# Substitutions in a minibinder against the RanBD1 domain of RanBP2

The target is the RanBD1 domain of the E3 SUMO-protein ligase RanBP2 from Drosophila melanogaster.

Target sequence: HYDAIVELPDEIVVTTGEENETKLFGERAKLYRYDAESKQWKERGVGEIKVLEHPELQTFRLIMRQEQIHKLVLNMNISASLQMDYMNAQMKSFLWAGYNYAVDAEGKVDTEGVLERLACRFAKEEIASEFLNTVNSCIKRAKA

Starting binder: SERKRRIARLKRAIAAVERALAGTGDERERRELKRRAYVLEAQLMPEALLELFAEEDRRYGNR

Predicted starting complex, target first:
């Protein structure tokens, strides 16, 4: 006997992939992307930037969704080679580059990633310090 | 000046990465070298981003 269809899933909103990951850090930040065509830094979004750990795969990533529309704007692995440190002045912001696997406007996952120059900014030095400590811990654990 | 020396060092580092890219066929190495070039290029222009932050502070830091 086949009980093939008692009930189909009626939504896929929980397809973020985050449900099996542990949140190591989550605080509000503003994200900027350098646009090479216009040669300008442009705001990409405001929302909670998260540092996630996948306990089974023992991998780490940065993820961020815009807080109003929930669009994924940052999805980047934290690898052993990532270098992150404060920008020059206010101890609140960071500059880095990496392959961003954020979902495009059509909801498709970008399997190749887009190489981007990114910056983020936190409201307080204490929050930024916690972010950096968390990211550095992940980098160190990724090397192991 | 020190600013000019920093810029010269960054440009030399970028040139070295570009030479390494020309000499490698390994895709994993190429991806890392491209990432390295991107961050070096961003370090050449920290003033534009810092000015953006300062302007935002002037505009939205007053209540």
């Amino acid at each position: 006997h086949y009980d093939a269809i008692v009930e189909l899933p009626d939504e896929i909103v929980v397809t973020t992939g985050e449900e099996n990951e542990t949140k190591l850090f989550g605080e509000r930040a503003k994200l900027y992307r350098y646009d090479a065509e216009s040669k300008q830094w442009k705001e990409r979004g405001v929302g909670e930037i998260k540092v996630l750990e996948h306990p089974e795969l023992q991998t780490f990533r940065l993820i961020m969704r815009q807080e109003q529309i929930h669009k994924l704007v940052l999805n980047m692995n934290i690898s052993a080679s990532l270098q992150m440190d404060y920008m020059n002045a206010q101890m609140k912001s960071f500059l880095w580059a990496g392959y961003n696997y954020a979902v495009d406007a059509e909801g498709k996952v970008d399997t190749e990633g887009v190489l981007e120059r990114l910056a983020c900014r936190f409201a307080k030095e204490e929050i930024a310090s916690e972010f950096l400590n968390t990211v550095n811990s992940c980098i160190k654990r990724a090397k192991a | 000046s020190e600013r000019k020396r920093r810029i010269a060092r960054l440009k030399r580092a970028i040139a070295a990465v570009e030479r390494a890219l020309a000499g490698t066929g390994d895709e994993r190495e190429r991806r890392e070298l491209k990432r390295r070039a991107y961050v070096l290029e961003a370090q050449l222009m920290p003033e534009a981003l810092l000015e953006l932050f300062a302007e935002e502070d002037r505009r939205y830091g007053n209540r």

All structures and binding outcomes here are computed predictions, and none has been measured.

## M45I

The predicted effect of M45I is strongly negative. Binder M45, in helix 2, has no stable partner, whereas I45 rests against target Y34. Elsewhere, binder Q43 gains a hydrogen bond to target D85, but binder E56 loses its salt bridge to target K30. The branched side chain may fit this pose poorly, though the contacts do not clearly explain so large a drop. The starting design remains the running best.

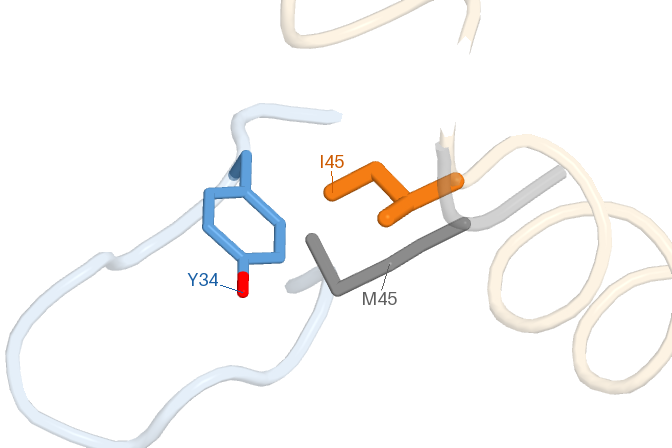
M45I beside target Y34, with the old side chain in gray, the new one in orange and the target in blue. In every panel, a dashed line is a polar contact in that particular model; some don't hold up in repeat predictions, and the text doesn't count them.

## L50Y

L50Y has a neutral predicted effect and is not kept. Binder L50 lies against target M87 and N88. Tyrosine preserves the M87 contact and hydrogen-bonds to the N88 backbone, so there seems to be room for a ring but no advantage in one.

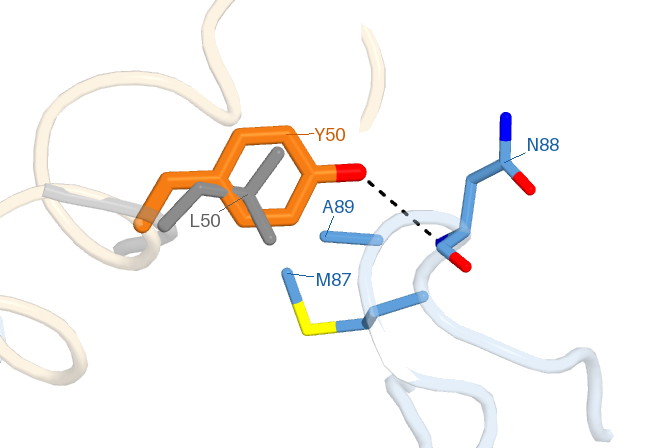
L50Y with target M87, N88 and A89.

## F53L

For F53L, the predicted effect is strongly negative. Binder F53 nestles among target Y32, M87, S93 and R121, and with leucine the candidate cannot be placed reliably on the target. A smaller, nonaromatic side chain probably fails to fill this pocket, and F53 stays.

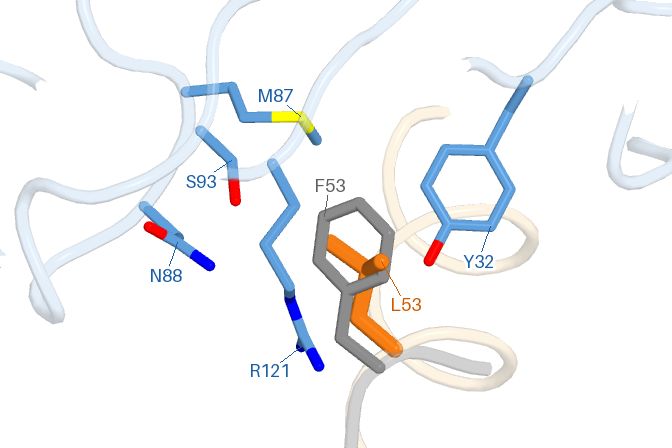
F53L with target Y32, M87, N88, S93 and R121.

## R35L

R35L is neutral in its predicted effect and is set aside. Binder R35 hydrogen-bonds to the backbone of target S81 and lies along A97, G98 and L115. Leucine retains only G98 and L115, while binder V39 and Q43 pick up target Q83. The arginine's charged tip appears dispensable.

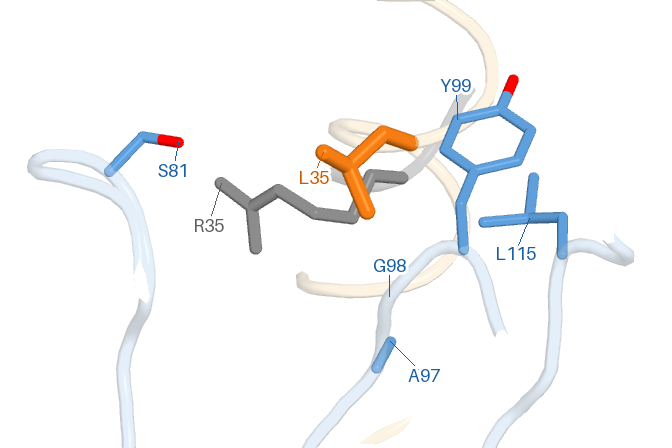
R35L with target S81, A97, G98, Y99 and L115.

## Y38F + V39L

Together, Y38F + V39L have a neutral predicted effect. Binder Y38 covers target L115, E116 and R117, but F38 only grazes R117, and L39 loses the valine's contact with target W96. The binder shifts, its R31 leaving target Y99 and Y101 as its helix 1 residues I14 and E18 reach target K39. Gains may offset losses, and neither substitution is kept.

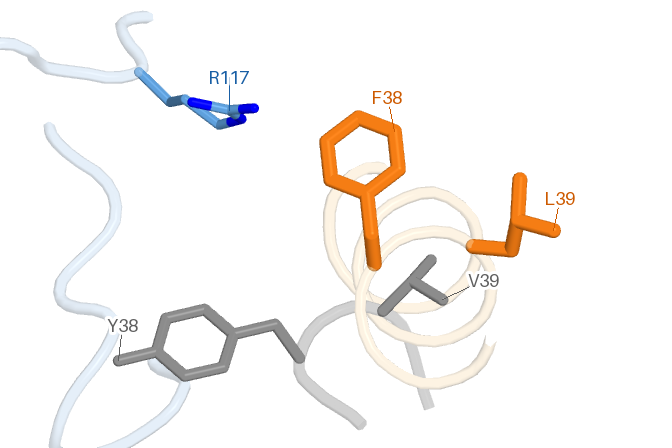
Y38F + V39L near target R117, with the old binder laid onto the new pose.

## F53E

The predicted effect of F53E is strongly negative. The ring's contacts with target Y32, M87, S93 and R121 give way to an uncertain binding mode. Glutamate could in principle pair with R121, but this result and F53L both suggest that the pocket needs aromatic bulk. F53 is retained.

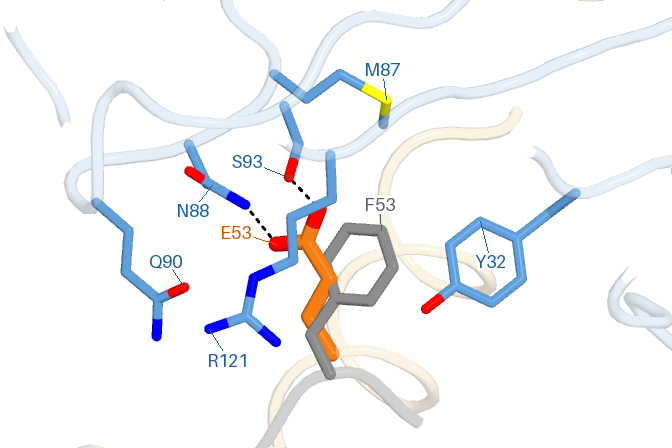
F53E with target Y32, M87, N88, Q90, S93 and R121.

## L49E

L49E has a large negative predicted effect and is dropped. Binder L49 sits in a hydrophobic patch formed by target W41, M87 and A119. In a shifted pose, E49 leaves that patch and hydrogen-bonds to target Y34, probably because burying a carboxylate among nonpolar groups is costly.

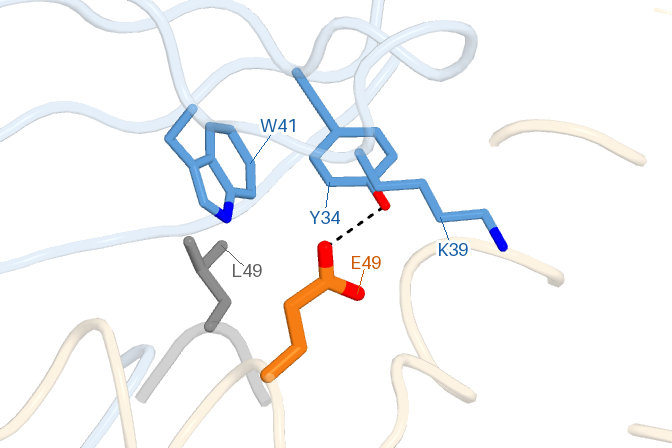
L49E with target Y34, K39 and W41, the old binder superimposed on the new pose.

## A42Q

With A42Q, the predicted effect is positive, and this candidate becomes the running best. Binder A42 tucks against target L95 and R117, whereas the longer Q42 only brushes R117 and the pose moves. Binder R31 lets go of target Y99 and Y101, binder E18 forms a salt bridge with target K39, and binder E41 lies against target Y34 and hydrogen-bonds to it.

The benefit seems to come from this repositioning more than from glutamine's own contact. However, Y38F + V39L makes a similar exchange without a gain, so these contacts are an incomplete explanation.

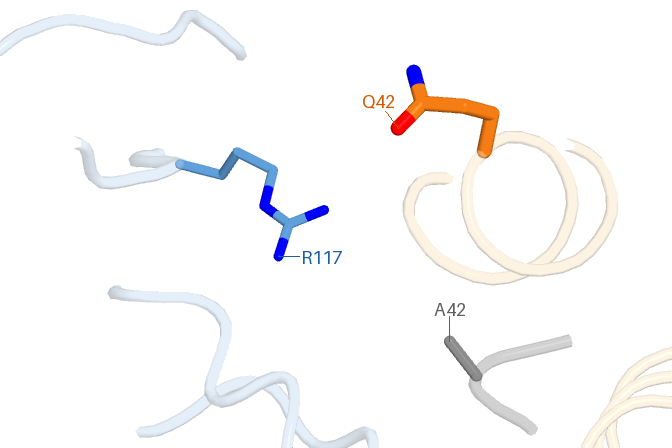
A42Q beside target R117, with the old binder overlaid on the new pose.

## L49F

On the new running best, L49F has a negative predicted effect. Phenylalanine keeps the leucine's contacts with target W41, M87 and A119 and extends to Y32 and S93. Meanwhile binder F53 loses target Y32, and binder L52 loses target W41. The added ring may crowd F53, one helical turn away, so touching more of the target does not necessarily help. L49 stays.

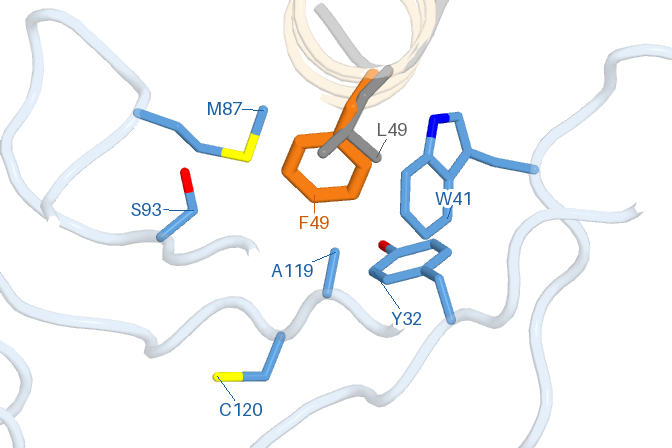
L49F with target Y32, W41, M87, S93, A119 and C120.

## K11Q

The predicted effect of K11Q is neutral, and the running best is unchanged. Binder K11, in helix 1, only skims target K39, and Q11 has no lasting contact. Target K39 gains binder I14 as a neighbor and loses binder L44, apparently an even trade.

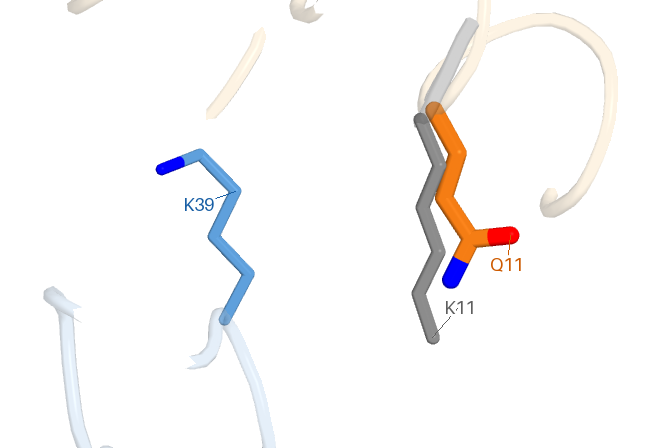
K11Q near target K39.

## M45I on the A42Q background

With Q42 present, M45I has a positive predicted effect and joins the running best. In this pose binder M45 already touches target Y34 and R117 and has a backbone hydrogen bond with W41. Isoleucine preserves all of these and adds packing against target W41 and L95, while binder L49 also reaches L95.

The same substitution is strongly negative in the starting design. The shift that comes with A42Q probably brings position 45 to where a compact, branched side chain fits.

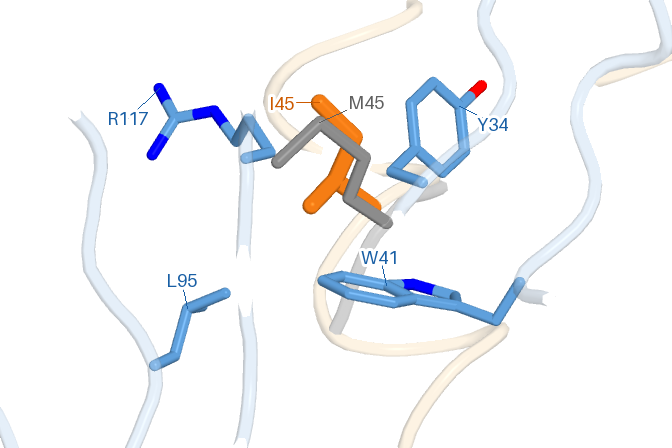
M45I with target Y34, W41, L95 and R117.

## K11L + R63Q

For K11L + R63Q, the predicted effect is slightly positive, and both are carried forward. Binder K11 makes only glancing contact with target K39 and Q40, while L11 settles against K39. At the binder's C terminus, R63 hardly reaches target K92, while Q63 makes a backbone hydrogen bond with target Q90. Each substitution removes a positive charge near a target lysine, but K11Q does so without benefit, and this candidate cannot separate their contributions.

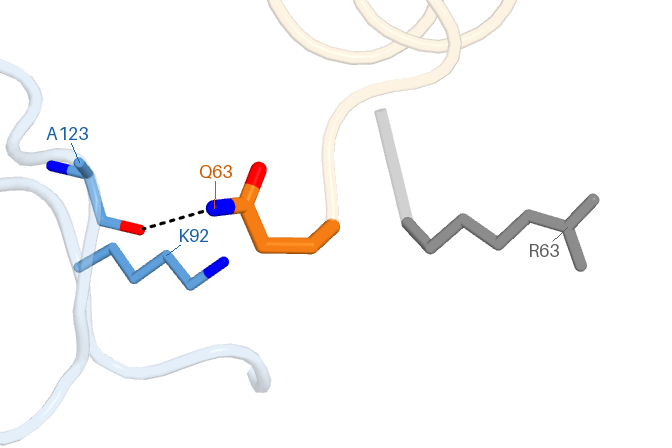
R63Q with target K92 and A123.

## I45M + Q63R

The double reversion I45M + Q63R is neutral in predicted effect. Methionine keeps target Y34, W41 and R117 but loses L95, and arginine gives up the hydrogen bond with target Q90. Binder L50 and F53 now touch Q90, which may compensate. The preference for isoleucine thus looks dependent on context. The running best keeps I45 and Q63.

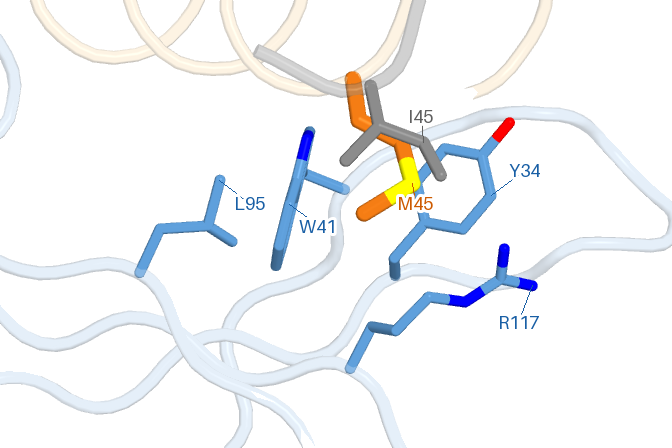
I45M with target Y34, W41, L95 and R117.

## D57W

D57W has a strongly negative predicted effect and is discarded. Binder D57 forms a salt bridge with target R121, and with tryptophan no dependable placement of the binder emerges. The lost charge pair, the added bulk or both could be responsible.

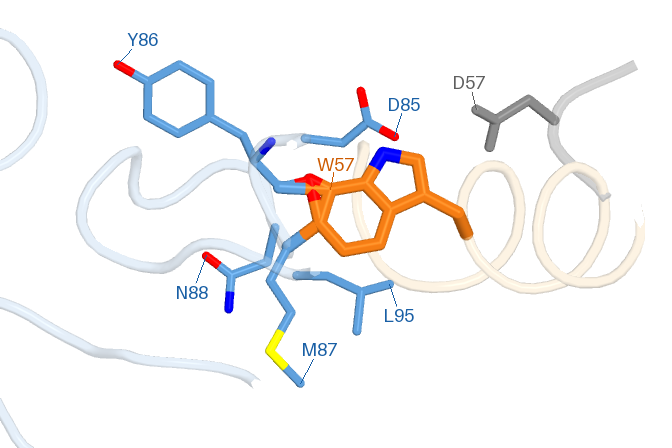
D57W with target D85, Y86, M87, N88 and L95, the old binder laid onto the new pose.

## Q42W

For Q42W, the predicted effect is neutral. In the running best, binder Q42 hydrogen-bonds to target R117, whereas W42 finds no consistent partner. That bond therefore seems to matter little, which fits the idea that a residue larger than alanine acts mainly on the pose. Q42 is retained.

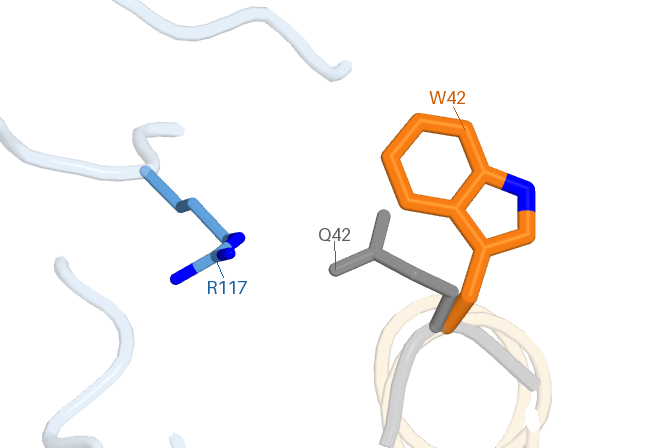
Q42W beside target R117.

## K11L + A42Q + M45I + R63Q

The best design overall carries K11L + A42Q + M45I + R63Q. Relative to the start, the predicted effect is strongly positive, and the interface is modelled with confidence.

Final binder: SERKRRIARLLRAIAAVERALAGTGDERERRELKRRAYVLEQQLIPEALLELFAEEDRRYGNQ

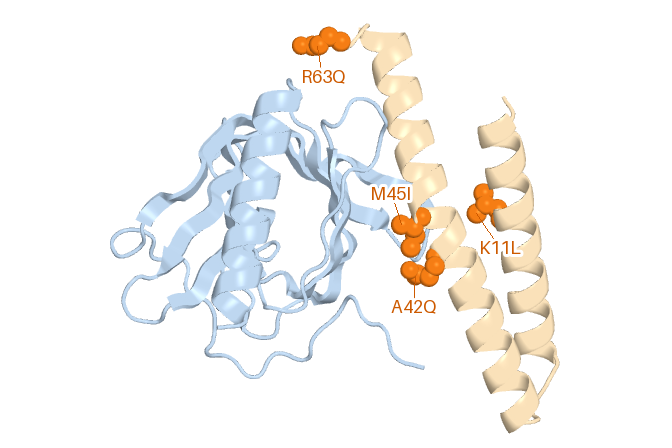
The final complex, with the target in pale blue, the binder in pale orange and the side chains of K11L + A42Q + M45I + R63Q as orange spheres.

## What the target wants from a binder

The predictions favor a hydrophobic stripe on binder helix 2, laid across the target's strands. It uses isoleucine, or in some contexts methionine, at 45 against target Y34 and W41, leucine at 49 against target W41, M87, L95 and A119, and phenylalanine at 53 against target Y32, S93 and R121.

They also favor acidic residues around that stripe. Binder E56 pairs with target K30 and R121, binder D57 with R121, and binder E18 and E41 with target K39, which binder L11, I14 and L44 also flank. Glutamine is preferred to alanine at binder position 42, where tryptophan does about as well, and position 50 accepts leucine or tyrosine.

The binder changes to avoid, by these predictions, are glutamate or phenylalanine at 49, loss of the ring at 53, and tryptophan in place of the acid at 57.